The target was a PhnB-like domain-containing protein from Naegleria, possibly a single domain of it.

Target sequence: MSQLALHPYLFFPGNCHEAMNYYQSILGGKLQILKADEEAEKRCPSMKGKVMHSCLQLDSGNVLQGSDDPNNSQVTHSGFSLSITAKSVEEGEKLFQALSNDGKVTMAFGKTSFSAGFGTCKDKYGVGWMVYVCTGNQSVSTTQ

Starting nanobody, numbered sequentially along the chain: EVQLVESGGGLVQAGGSLRLSCVASGIGANTFVMAWYRQPPGNERDWVATIAPAWTAYADSVKGRFTVSRDNAKNTLYLQMNSLEPEDTATYYCWDYMNKIWGQGTLVTVSS

All the structures and binding outcomes that follow came from computation, and none was measured.

The first trial combined F32L in the binder's CDR1 with P53M and Y58N in CDR2, and the modelled interaction got stronger. L32 gave up the packing that phenylalanine had made against target H53, while the new methionine reached target Y9, where proline had made no steady contact. Position 58 only grazed target R43 and C44, before and after, and binder W55 picked up target D69. Methionine against an aromatic ring was a plausible source of the gain, but no mutation was tested alone. All three entered the template, the best design so far, on which the next trial was built.

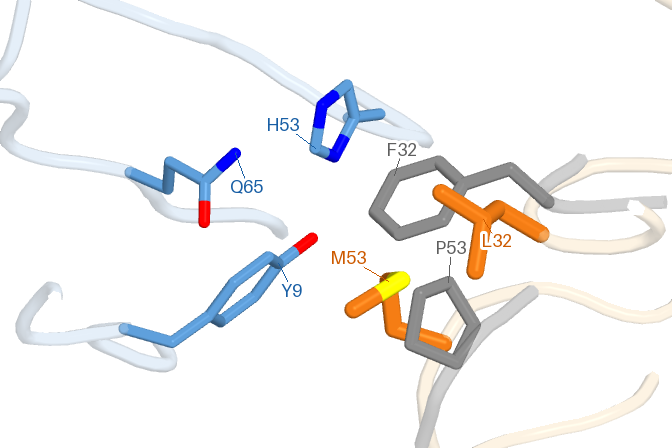
P53M and F32L near target Y9, H53 and Q65, with old side chains in gray, new ones in orange and target residues in blue. The close-ups each come from a single predicted structure, whose polar contacts are dashed; a bond that most other predictions lack is treated as absent in the text.

V33N, in CDR1, was predicted to diminish binding. Valine had rested on L34 and H53 of the target; asparagine kept L34 but traded H53 for M52. In CDR3, binder Y97 also lost a hydrogen bond to target D37, and binder M98 came away from target H53. A polar amide was probably a poor match for this largely greasy stretch of strand, and valine stayed.

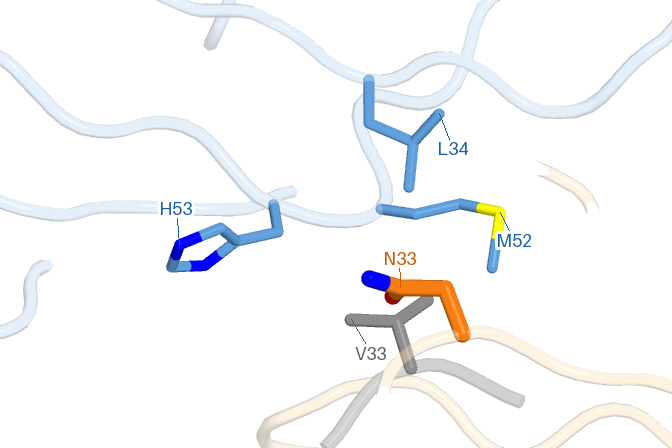
V33N beside target L34, M52 and H53.

For M98L, in CDR3, the predicted effect was neutral. Methionine had packed against target H53, whereas the shorter, branched leucine only brushed target L34 and H53, and binder Y97 lost its packing on target D37. Those losses seemed to cost little, but with nothing gained the template kept M98.

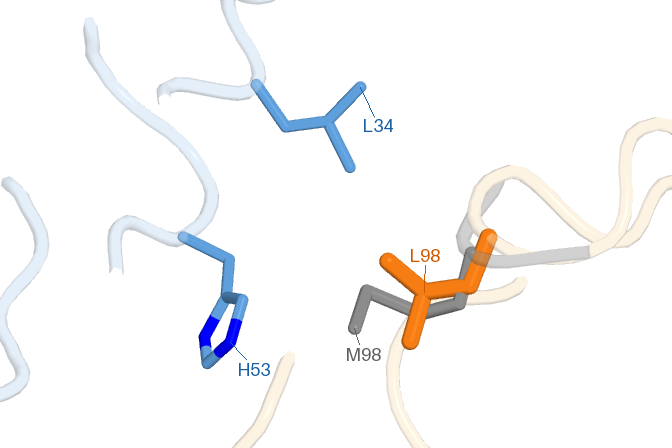
M98L with target L34 and H53.

Trial 4 made A54G in CDR2, and the modelled interaction grew stronger. Alanine's methyl group had sat against target F11, which glycine hardly touched. Less contact did not by itself explain a gain. Perhaps the methyl had crowded the site, or glycine let the loop adopt a more comfortable backbone shape next to binder W55. G54 was carried forward.

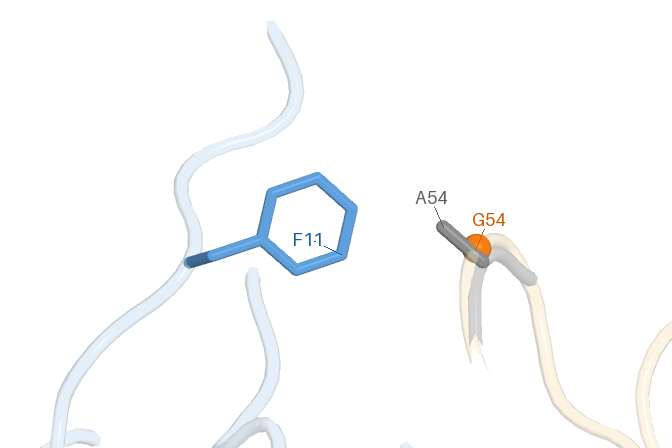
A54G next to target F11.

At the same position, G54P had a strongly negative predicted effect. Proline packed on target F11, but binder W55 lost its own contact with that ring, while gaining a hydrogen bond to the backbone of target D68. The bulk and rigidity of proline may have pushed the tryptophan out of its preferred seat. The template retained glycine.

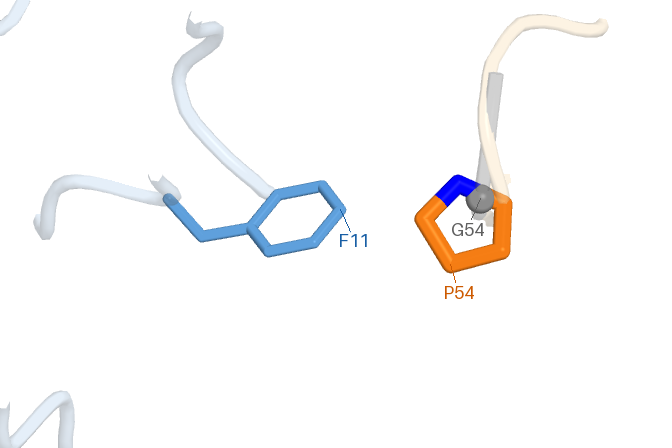
G54P against target F11.

With W55L, also in CDR2, the modelled interaction became far weaker. Tryptophan had spread across target F11, M47, M52, D69 and P70 and formed a hydrogen bond to target S67. The leucine variant could not be placed on the target with confidence, so its contacts were unknown. Leucine has neither the broad face nor the NH group of an indole ring, which suggested that hydrophobicity alone was not enough. W55 remained.

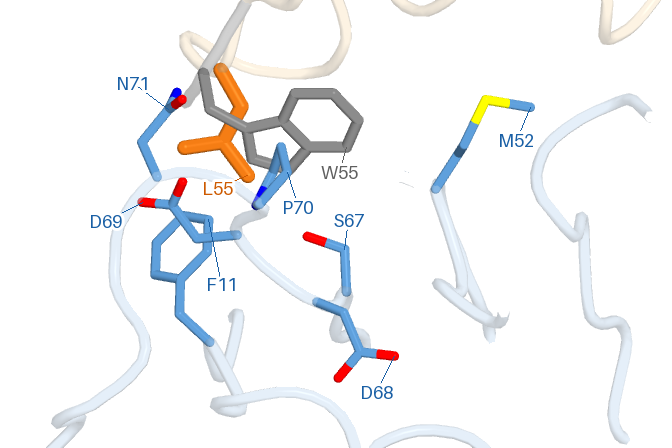
W55L, with the variant laid onto the earlier design's pose, among target F11, M52, S67, D68, D69, P70 and N71.

Trial 7 brought together A52G and G54F in CDR2 and M98I in CDR3, a set predicted to diminish binding sharply. G52 lost alanine's faint contact with target M52, and I98 merely skimmed target L34 where methionine had packed on target H53. F54 settled on target F11, and binder W55 again left F11 and bonded to the backbone of target D68. Binder V33 and Y97 both lost target L34. The echo of G54P made position 54 a suspect, though the blame could not be apportioned, and none of the three was kept.

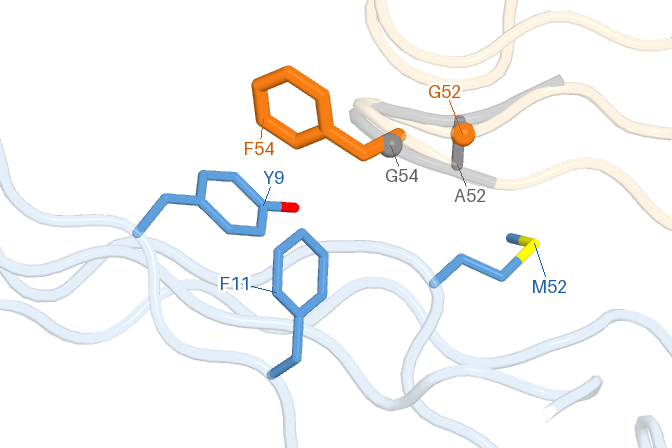
G54F and A52G near target Y9, F11 and M52.

The predicted effect of Y97W, in CDR3, was heavily negative. Tyrosine had packed on target L34, D37 and M52 and was hydrogen-bonded to that aspartate. Tryptophan still lay against D37 and M52, but both the hydrogen bond and the L34 contact disappeared. The site apparently suited a single ring tipped with a hydroxyl better than a wider aromatic group, and tyrosine stayed.

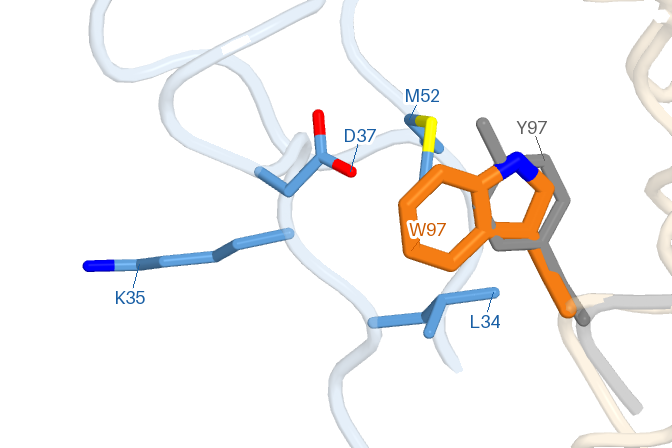
Y97W with target L34, K35, D37 and M52.

Next came T56L in CDR2, which weakened the modelled interaction. Threonine and leucine made the same backbone hydrogen bond to target N71, so the contacts offered no explanation. Leucine may simply have added a greasy side chain with nothing to bury it against. The template kept T56.

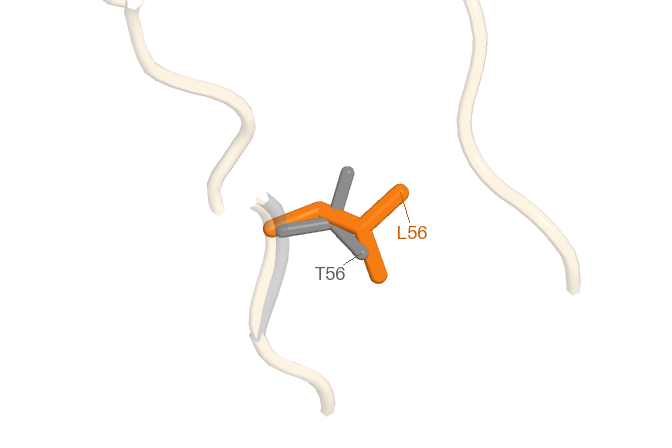
T56L, with no target residue close enough to be drawn.

T50V, in CDR2, was predicted to boost binding. Both residues made only glancing contact with target M47 and M52, but after the mutation binder V33 also packed on target M52. Valine has almost the shape of threonine, with a methyl in place of the hydroxyl, so it probably offered the two methionines a more nonpolar neighbour without needing extra room. V50 joined the template.

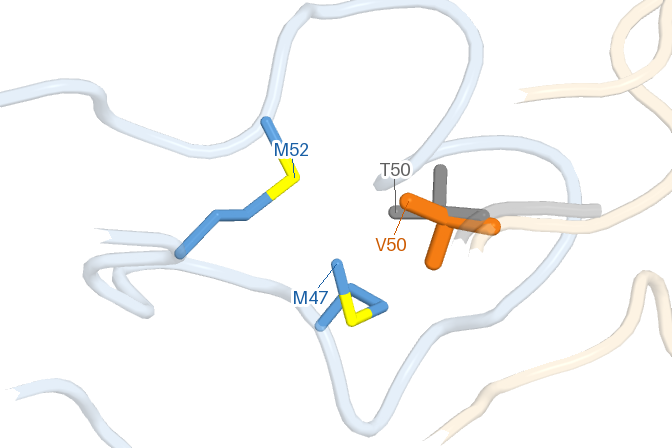
T50V near target M47 and M52.

Under A52L, two positions along in CDR2, the modelled interaction got much weaker. Alanine had scarcely reached target M52, and leucine packed on it. In exchange, binder W55 lost that methionine, and binder V33 lost both it and target L34. The larger side chain seemed to take space that its neighbours had used to better effect, so alanine was retained.

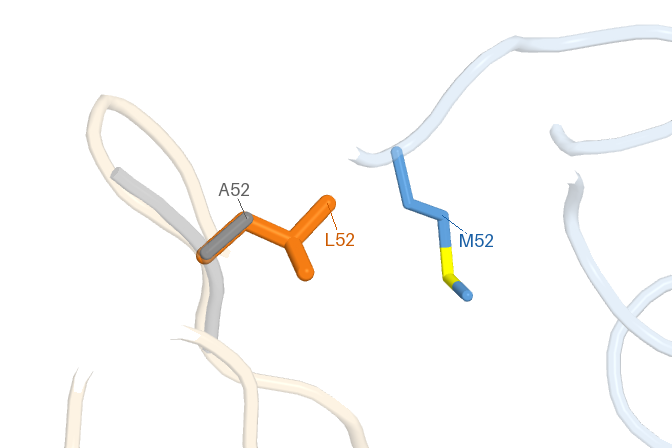
Binder mutation A52L beside target M52.

Trial 12 made L32I in CDR1 and left predicted binding essentially unchanged. Isoleucine packed on target H53, which leucine had only brushed. Together with the first trial, where this contact was lost from an improved design, that suggested position 32 contributed little. The template stayed with leucine.

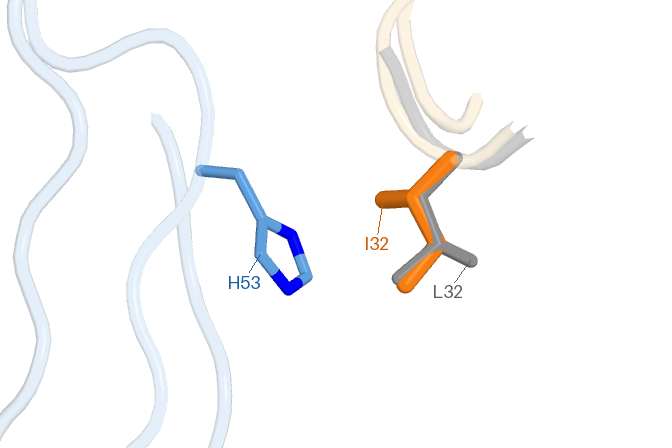
L32I next to target H53.

V33T in CDR1 was then combined with W55F and N58E in CDR2, and the predicted effect was strongly negative. T33 held target L34 and M52 but, like asparagine earlier, lost H53. F55 kept target M47, M52 and P70 while giving up F11, D68, D69 and the hydrogen bond to S67. E58 barely reached target C44 and made no salt bridge with target R43.

The wider interface shifted too. Binder W47, V50 and A52 gained packing on the target's methionines, but binder W47 left target E39, and the hydrogen bonds from binder T56 and Y97 were lost. The smaller ring at 55 was a likely contributor, although it was not isolated. All three mutations were dropped.

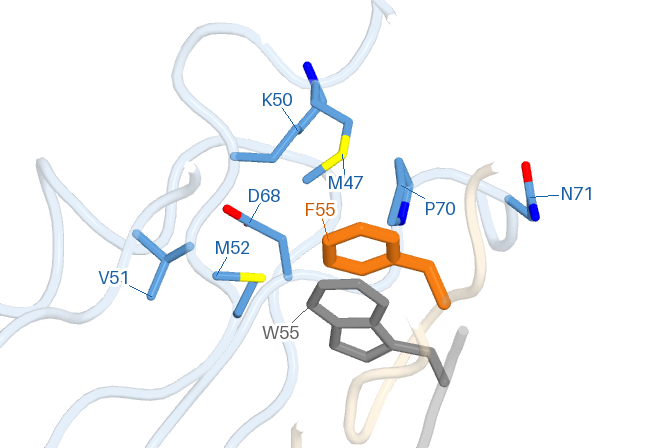
W55F among target M47, K50, V51, M52, D68, P70 and N71.

A57L, in CDR2, made the modelled interaction weaker. Alanine had packed only on target M47, and leucine added target C44 and P70. However, the backbone-to-backbone hydrogen bond between binder D60 and target R43 disappeared. The extra bulk may have held this part of the nanobody away from the target's helix, and A57 was kept.

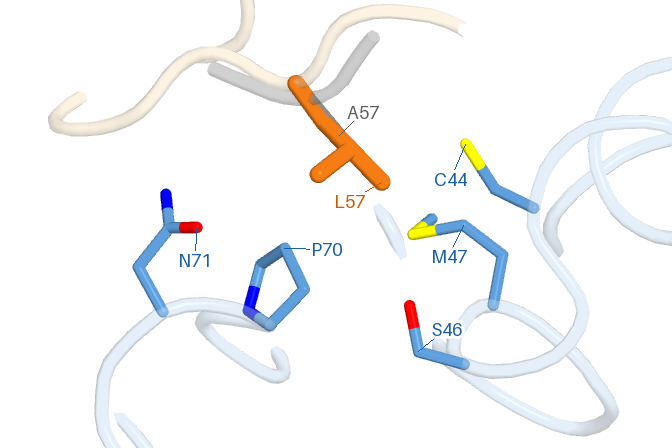
A57L with target C44, S46, M47, P70 and N71.

G54R, in CDR2, was predicted to diminish binding greatly. Where glycine had hardly touched target F11, arginine packed on both F11 and D69 and formed a salt bridge with the aspartate. Binder W47, V50 and A52 also gained packing on the target's methionines. Yet binder W55 lost target F11 and its hydrogen bond to S67, and binder W47 lost target E39. As with proline and phenylalanine, a side chain at 54 appeared to compete with the tryptophan, and even a complementary charge did not compensate. Glycine stayed.

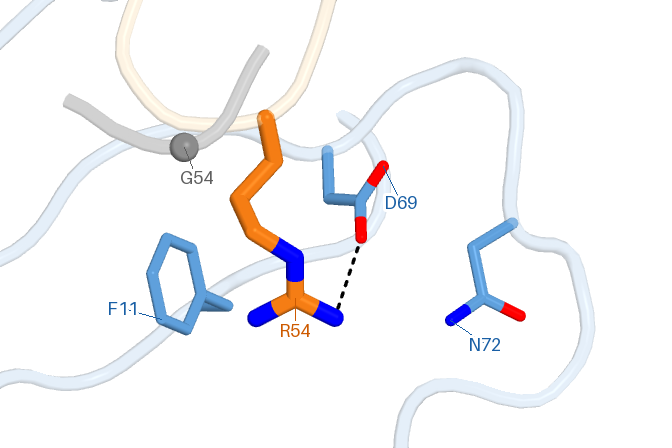
G54R near target F11, D69 and N72.

Trial 16, N58Y, restored the original CDR2 residue, with a neutral predicted effect. Tyrosine and asparagine alike only grazed target R43 and C44. This implied that Y58N had contributed little in the first trial, leaving P53M, F32L or the pair as the likelier cause of that gain. The template kept N58.

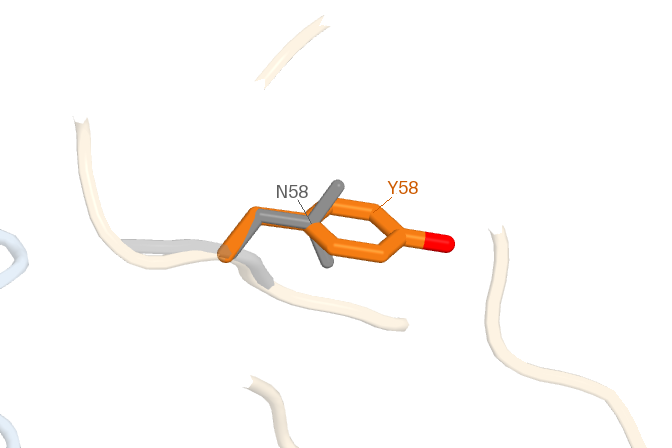
N58Y, with no target residue near enough to be shown.

After W55G, in CDR2, the modelled interaction was far weaker. All of tryptophan's packing and its hydrogen bond to target S67 gave way to a faint touch on target P70. Binder M53 now reached target F11, but binder V33 lost target L34. Removing the ring presumably left a gap that nothing nearby could fill, and W55 was retained.

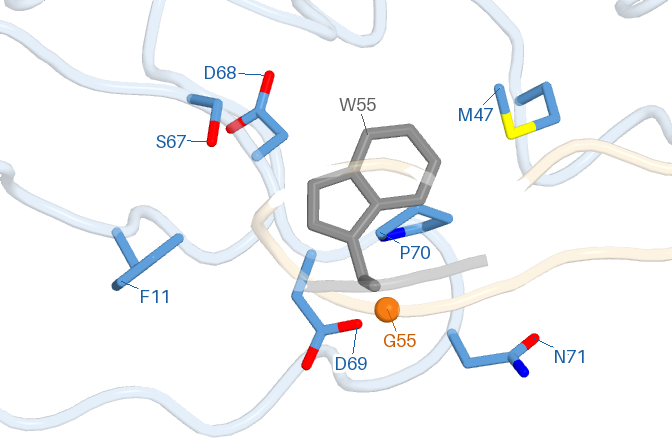
W55G among target F11, M47, S67, D68, D69, P70 and N71.

For Y97R, in CDR3, the predicted effect was negative, though less so than for Y97W. Arginine preserved the packing on target L34 and M52, replaced tyrosine's packing and hydrogen bond at target D37 with a salt bridge, and bonded to the backbone of target K35. Keeping L34 and a polar link to D37 may have softened the loss, but a flexible, charged chain apparently fitted less well than the ring. Tyrosine stayed.

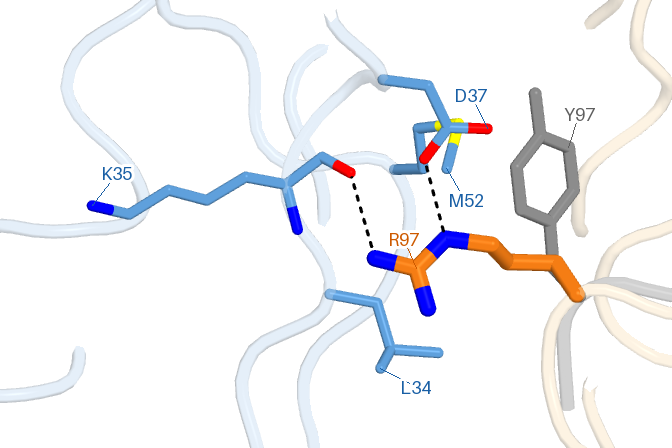
Y97R with target L34, K35, D37 and M52.

The best design overall was therefore the template from trial 10, carrying F32L, T50V, P53M, A54G and Y58N. Its modelled interaction was far stronger than that of the starting nanobody, and its interface was predicted with confidence.

Final sequence: EVQLVESGGGLVQAGGSLRLSCVASGIGANTLVMAWYRQPPGNERDWVAVIAMGWTANADSVKGRFTVSRDNAKNTLYLQMNSLEPEDTATYYCWDYMNKIWGQGTLVTVSS

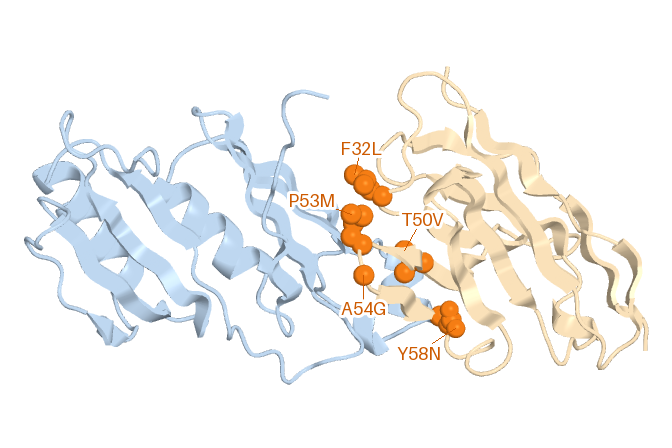
The whole final complex, with the target in pale blue, the binder in pale orange and the side chains that differ from the start as orange spheres.

What the predictions favored against this target was, above all, tryptophan at binder position 55, covering target F11, M47, M52 and D68 to P70 and hydrogen-bonding to S67. They also favored tyrosine at 97, joining packing on target L34 and M52 to a hydrogen bond with target D37, and small nonpolar valines at 33 and 50, near target M52. Methionine at 53, against target Y9, belonged to an improved design but was never tested alone.

The framework supplied contacts that no mutation probed directly: binder W47 lay along target E39, A40, R43 and C44, binder D46 formed a salt bridge with target R43, and binder Y37 was hydrogen-bonded to target D37. Positions 32, 58 and 98 tolerated the single substitutions tried.

Around the main contacts, the predictions favored leaving room, with glycine at 54, alanine at 52 and 57, and threonine rather than leucine at 56. The things to avoid were bulk at those positions, a polar side chain at 33 and any of the tested replacements for W55 or Y97. New packing or a new salt bridge repeatedly failed to improve predicted binding when it came at the expense of contacts already in place.